# Editing a minibinder against an ArsR family regulator

The target, an ArsR family transcriptional regulator from Bacillales: MLEHVTDQAGLKQAVKVYKALGEPTRLKIALLLTEERNLCCTDIKSKLESIAGSTLSHHLKQLTDCGLLEQRKDGTYVFFSVNREVARKYAPYLLD

The starting 64-residue minibinder: PPPKYTPEEVAELAIEAFEKSGSKSAAGLILQYFANYFEDDEMEKVIQLLDKYIEEYERRAAQQ

Modelled complex:
């Protein structure tokens, strides 16, 4: 369920999350990462097909900047996952 | 050219989605769909209008 936005910082975060998910490719990435937890950039790229690596990196940065995605280094790879607390607040349909 | 919506009109669409479905997620999808049509301050207004309605709705429900 959508959580209330009660202060200015939460309001600004909500705007960023809604705008990030309002682009079809970023929405696909977010949905993919609810299904396939902990994917690296190469895995994400292969599942999206026909996306340039620089374009994917830009989208991943926008999703991490708004707080919807988290990243974790494991050796030479960076893995991405959905921040479930942020998703529950602003995009709960992702968790269905 | 497609019709242009005001923040107030989009908030009303989100409220309607919430009322018809009982789902805050439905309202959130309306906000997400329109978010990139608005400047940040306009989108803040949409969110604030929706939040105000939901707060009123939940307050009334809790007064049972």

The site is mostly helical. The target offers a largely nonpolar surface of Leu11, Ala14, Val15, Tyr18, Leu21 and Tyr93, together with positively charged Lys12 and Lys19. The binder meets it with helices 2 and 3. All structures and outcomes here are model predictions, so experiments might show something different.

## p.Lys24Arg + p.Asn36Asp

Is p.Lys24Arg + p.Asn36Asp deleterious to binding? Yes, severely so in the prediction. In binder helix 2, Arg24 still lies against target Met1 and Leu2 but lacks lysine's hydrogen bond to the Leu2 backbone. Asp36 loses asparagine's bond to the target's Lys19 backbone, perhaps because a carboxylate cannot donate a hydrogen bond.

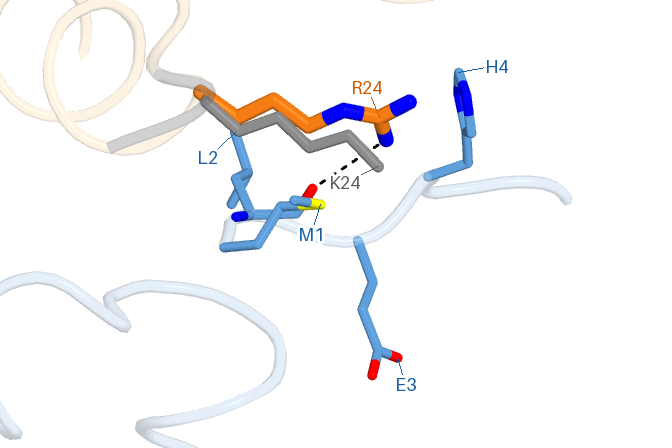
Binder p.Lys24Arg near target Met1 and Leu2, with the old side chain gray, the new one orange and target residues blue. Only one of the repeated predictions is pictured each time, with dashes for its possible hydrogen bonds; only those that persist from model to model count as bonds in the text.

## p.Lys24Tyr + p.Asn36Tyr

Does p.Lys24Tyr + p.Asn36Tyr leave binding intact? No, predicted binding falls far below that of the start. The binder cannot be placed reliably, so its contacts are unknown. Both rings replace side chains that hydrogen-bond to the target's backbone.

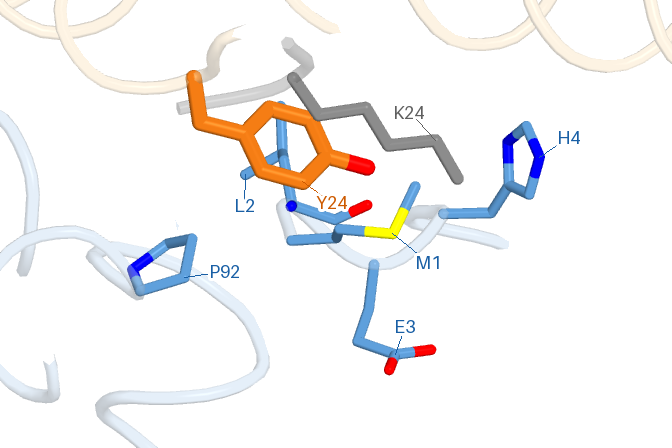
Binder p.Lys24Tyr, overlaid on the earlier design's pose, near target Met1, Leu2 and Pro92.

## p.Gly28Thr + p.Ile47Val

Will p.Gly28Thr + p.Ile47Val let the binder engage the target more strongly? Yes, it is predicted to, and both edits are carried forward. In helix 2, Gly28 only grazes target Tyr18, whereas Thr28 rests against Tyr18 and Pro92. In helix 3, the smaller Val47 keeps target Leu11, Ala14 and Tyr18 but releases Val15.

Binder Ser25 also gains a hydrogen bond to the target's Tyr93 backbone, while binder Lys24 lets go of target Leu2. Threonine may fill an empty space, but neither edit is tested alone.

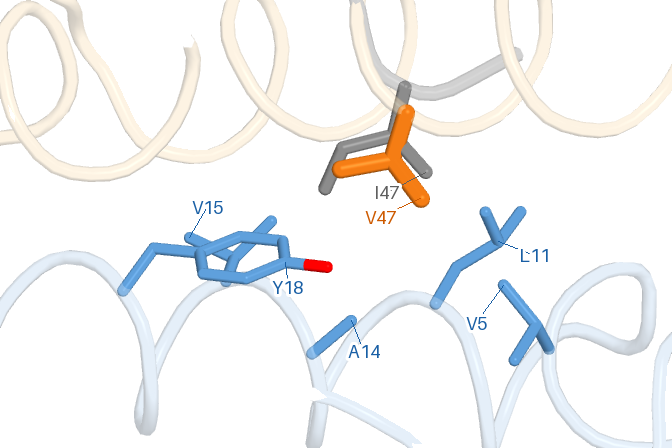
Binder p.Ile47Val among target Leu11, Ala14, Val15 and Tyr18.

## p.Leu29Phe + p.Asp51His

Is p.Leu29Phe + p.Asp51His harmful to binding? Yes, it is computed to bind less well than the best design so far. Binder Phe29 meets target Tyr93 as leucine does. Binder Asp51, in helix 3, now bonds to the target's Thr6 backbone, and His51 trades that for contact with target Val5. Binder Gln32 also loses its bond to target Leu21.

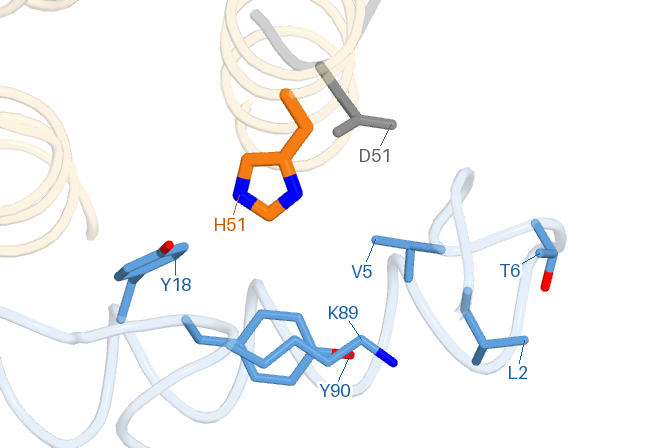
Binder p.Asp51His near target Val5, Thr6 and Tyr90.

## p.Gln32Tyr + p.Ile54Val

Does binding survive p.Gln32Tyr + p.Ile54Val unharmed? No, modelled binding is greatly impaired. Gln32, in binder helix 2, hydrogen-bonds to target Tyr93 and the Leu21 backbone. Tyrosine touches target Tyr18, Leu21 and Ala91 but makes neither bond, and its bulk may explain why binder Thr28 parts from Tyr18. Binder position 54 goes from marginal contact to nothing lasting.

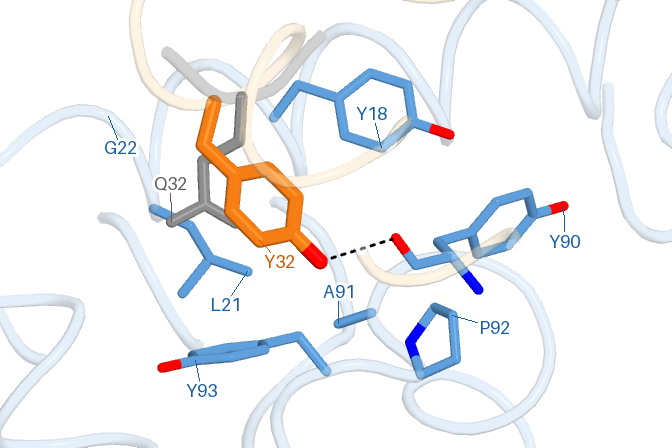
Binder p.Gln32Tyr among target Tyr18, Leu21, Ala91 and Tyr93.

## p.Leu29Phe + p.Asp40Leu

Will p.Leu29Phe + p.Asp40Leu give a stronger hold on the target? No, a weaker one is expected. Binder Phe29 again finds no partner beyond target Tyr93. Leu40, in helix 3, lies against target Lys19 but cannot form aspartate's salt bridge with it. Binder Gln32 loses its hydrogen bonds too, so the cost may be shared.

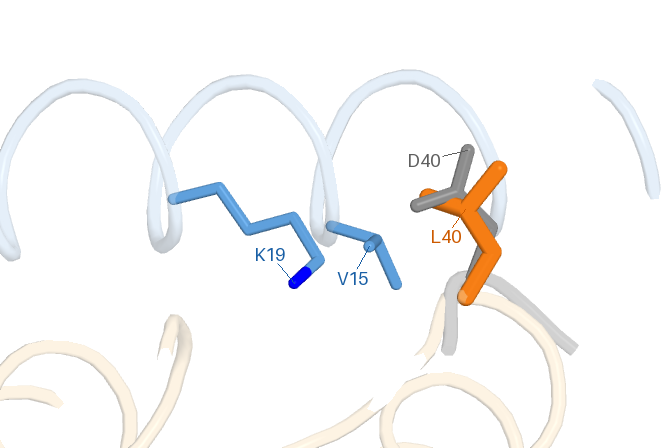
Binder p.Asp40Leu beside target Val15 and Lys19.

## p.Asn36Gln + p.Asp51Val

Is p.Asn36Gln + p.Asp51Val deleterious? Yes, predicted binding drops. Binder Gln36 retains an amide, yet leaves target Lys19 and only brushes Gly22, suggesting that length matters for the backbone bond. Binder Val51 replaces a hydrogen bond with packing against target Val5 and Thr6.

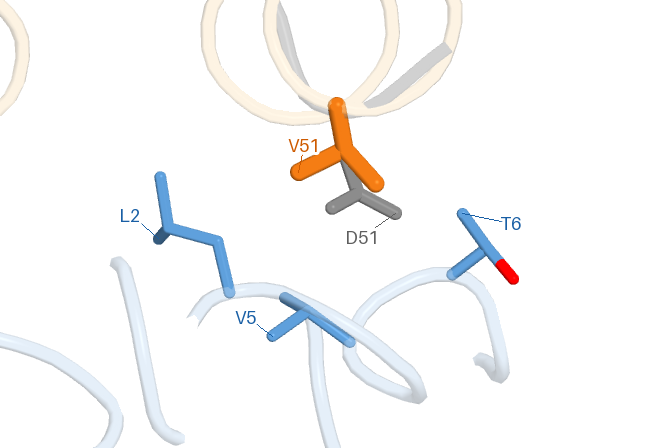
Binder p.Asp51Val near target Leu2, Val5 and Thr6.

## p.Glu55Phe

Does p.Glu55Phe leave binding intact? Yes, predicted binding is essentially untouched. Neither side chain at this helix 3 position stays in contact with the target, which probably explains the tolerance. The edit is not kept.

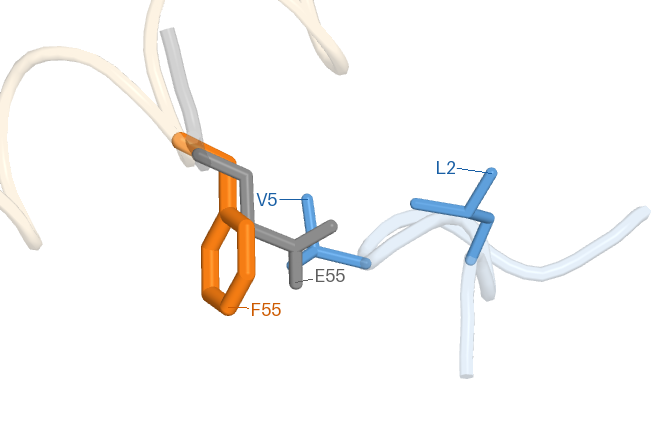
Binder p.Glu55Phe with target Leu2 and Val5.

## p.Asp40Glu + p.Glu44Trp

Will p.Asp40Glu + p.Glu44Trp let the binder engage more strongly? No, far less strongly in the model. Binder Glu40 keeps its charge but loses the salt bridge to target Lys19. Binder Trp44 leans on target Gln8 and Lys12, where glutamate makes a hydrogen bond and a salt bridge, respectively. Losing charge pairing along helix 3 is a plausible cause.

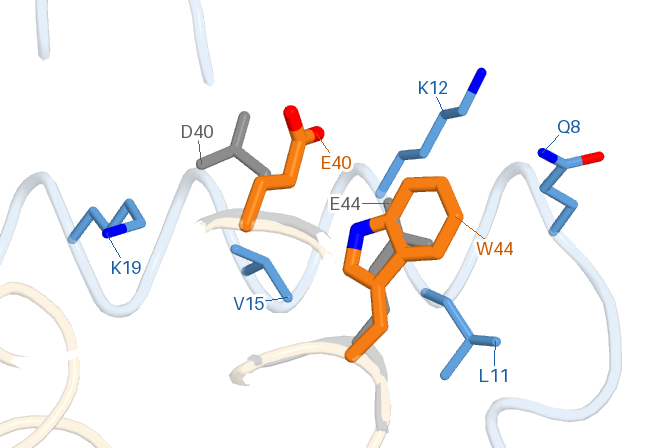
Binder p.Asp40Glu + p.Glu44Trp with target Gln8, Lys12 and Lys19.

## p.Glu44Asp + p.Val47Ala

Is p.Glu44Asp + p.Val47Ala detrimental to binding? Yes, the predicted loss is large, and no dependable arrangement emerges. Both edits shorten binder side chains, so Asp44 might fall short of target Lys12, and Ala47 might leave a gap over target Leu11, Ala14 and Tyr18.

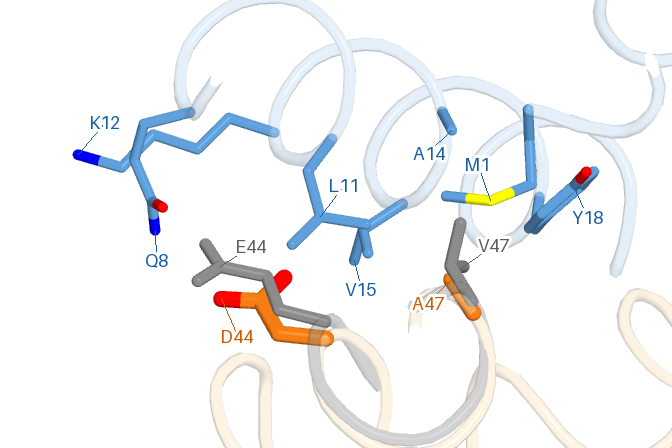
Binder p.Glu44Asp + p.Val47Ala with target Leu11, Lys12, Ala14 and Tyr18.

## p.Met43Tyr

Does p.Met43Tyr preserve binding? No, it sharply impairs computed binding and leaves the binder's placement uncertain. Met43, in helix 3, sits against target Val15, and a rigid ring may not fit where flexible methionine does.

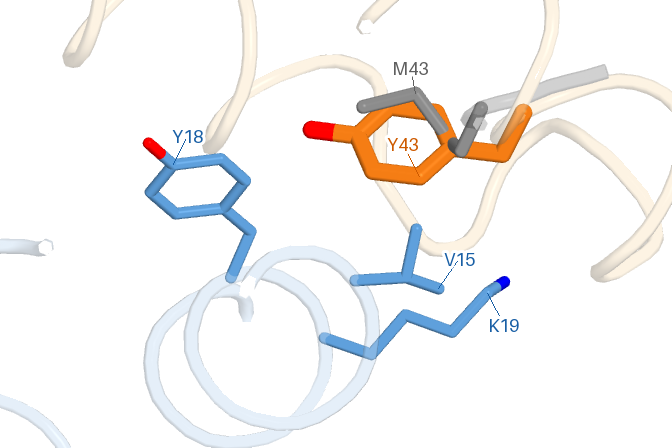
Binder p.Met43Tyr with target Val15, Tyr18 and Lys19.

## p.Ala35Arg + p.Asp51Leu

Will p.Ala35Arg + p.Asp51Leu strengthen engagement? No, it is predicted to weaken it. Arg35, in binder helix 2, adds a hydrogen bond to the target's Gly22 backbone, but its neighbor Asn36 loses hold of target Lys19, possibly through crowding. Binder Leu51 touches target Tyr90 instead of bonding to Thr6.

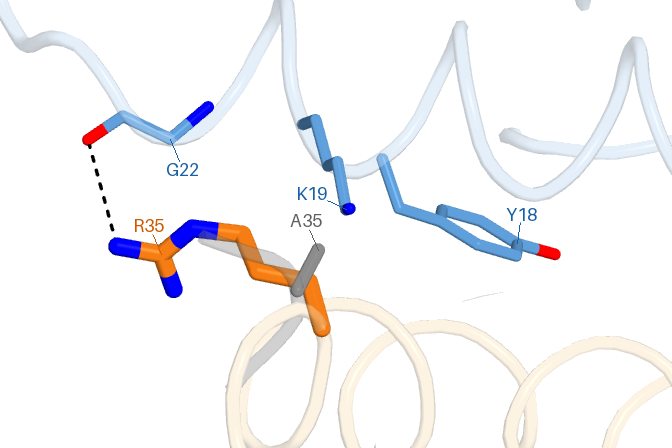
Binder p.Ala35Arg beside target Tyr18, Lys19 and Gly22.

## p.Asp51His

Is p.Asp51His deleterious on its own? Yes, modelled binding is weaker. Binder His51 gives up the bond to the target's Thr6 backbone and only skims Tyr18. This edit could therefore account for some of the earlier loss alongside p.Leu29Phe.

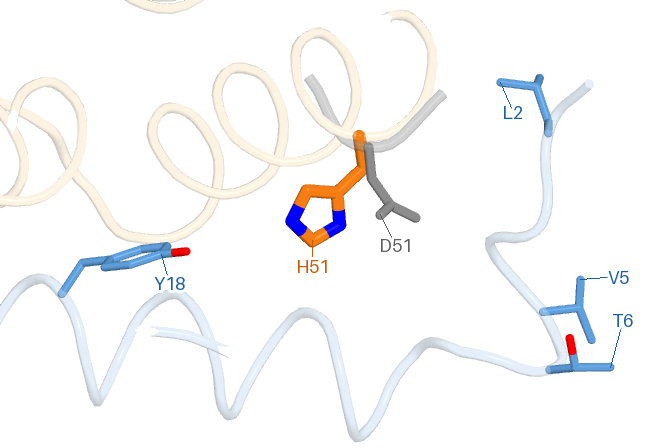
Binder p.Asp51His near target Val5, Thr6 and Tyr18.

## p.Thr28Arg + p.Val47Thr

Does p.Thr28Arg + p.Val47Thr leave binding intact? No, predicted binding suffers heavily, with no trustworthy structure to inspect. Binder Arg28 may be too large for the space by target Tyr18 and Pro92, while binder Thr47 brings a hydroxyl to a position that faces nonpolar surface.

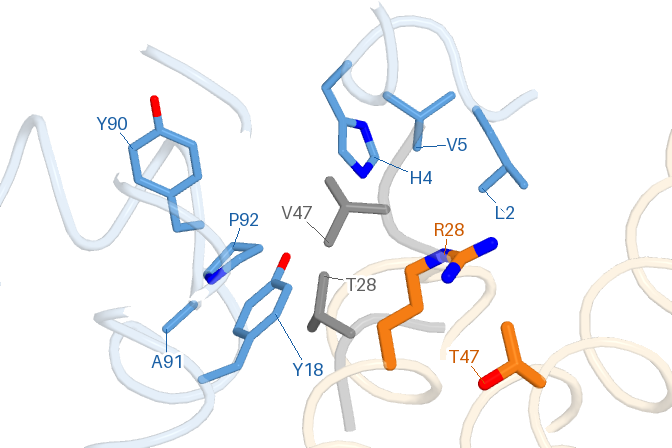
Binder p.Thr28Arg + p.Val47Thr with target Tyr18, Tyr90 and Pro92.

## p.Asp51Met

Will p.Asp51Met make the binder hold more strongly? No, about as strongly in the prediction, so aspartate stays. Like histidine, methionine loses the bond to target Thr6 and hardly reaches Tyr18. That bond thus seems dispensable, and the contacts do not explain why histidine fares worse.

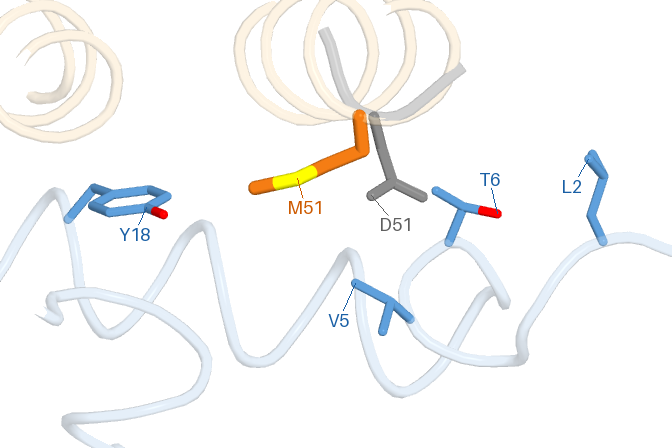
Binder p.Asp51Met near target Val5, Thr6 and Tyr18.

## p.Gln32Ser

Is p.Gln32Ser deleterious to binding? No, it is predicted to be advantageous, and it is carried forward. Binder Ser32 still touches target Leu21 and hydrogen-bonds to Tyr93, although the Leu21 backbone bond goes, as does binder Asp51's bond to target Thr6. Binder Thr28 gains contact with target Tyr93, and binder Met43 with target Tyr18. The smaller side chain may let both helices settle against these rings.

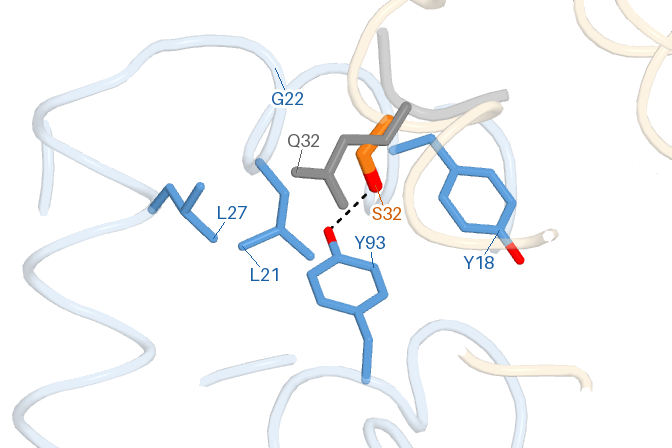
Binder p.Gln32Ser among target Tyr18, Leu21 and Tyr93.

## p.Ser32Met

Does p.Ser32Met keep binding intact? No, computed binding falls far below that of the best design so far. Binder Met32 reaches target Leu27 but loses the hydrogen bond to Tyr93. Binder Asp40 and Met43 also part from target Val15 and Tyr18, respectively, suggesting that nonpolar bulk here disturbs the wider fit.

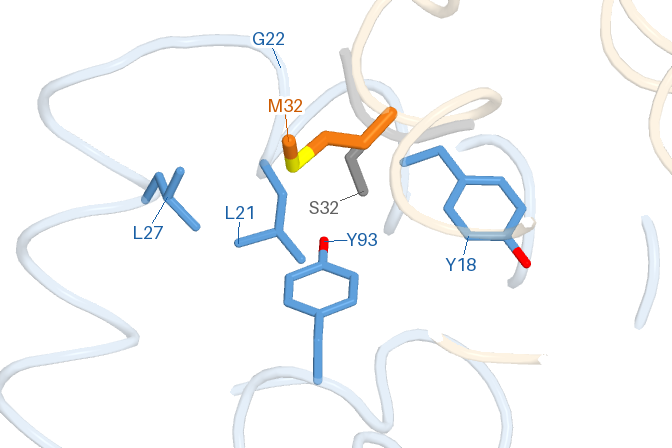
Binder p.Ser32Met among target Leu21, Leu27 and Tyr93.

## What the target wants from a binder

The best design overall carries p.Gly28Thr + p.Gln32Ser + p.Ile47Val: PPPKYTPEEVAELAIEAFEKSGSKSAATLILSYFANYFEDDEMEKVVQLLDKYIEEYERRAAQQ

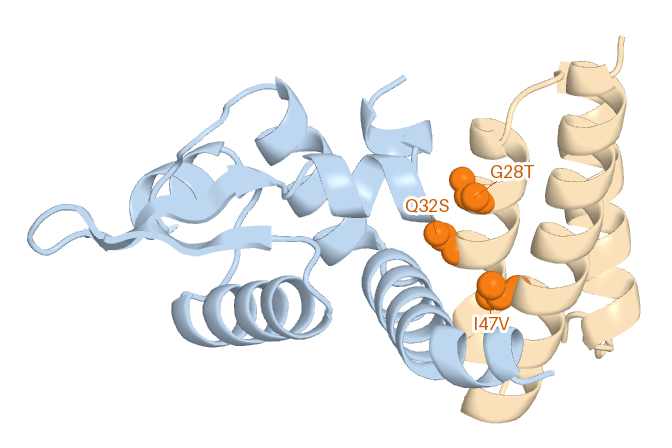
The final complex, with the target pale blue, the binder pale orange and side chains that differ from the start as orange spheres.

This interface is confidently modelled. On binder helix 2, the predictions favor compact side chains around target Tyr18, Leu21, Pro92 and Tyr93: Ser25, Thr28 and Ser32, supported by Leu29 and Leu31. Of these, only Ser32 has a benefit shown in isolation. Target Lys19 is held by binder Ala35, the Asn36 amide, the Phe38 backbone and the Asp40 carboxylate.

On helix 3, they favor the acidic Asp40 and Glu44 opposite the target's lysines, with nonpolar Met43 and Val47 covering target Leu11, Val15 and Tyr18. Binder position 55 tolerates phenylalanine, and position 51 tolerates methionine but not histidine.

The clearest things to avoid in the binder are methionine at 32 and tyrosine at 43. On the weaker evidence of paired edits, the predictions also disfavor arginine at 28 or 35, tyrosine at 32, alanine or threonine at 47, and replacing Asn36, Asp40 or Glu44.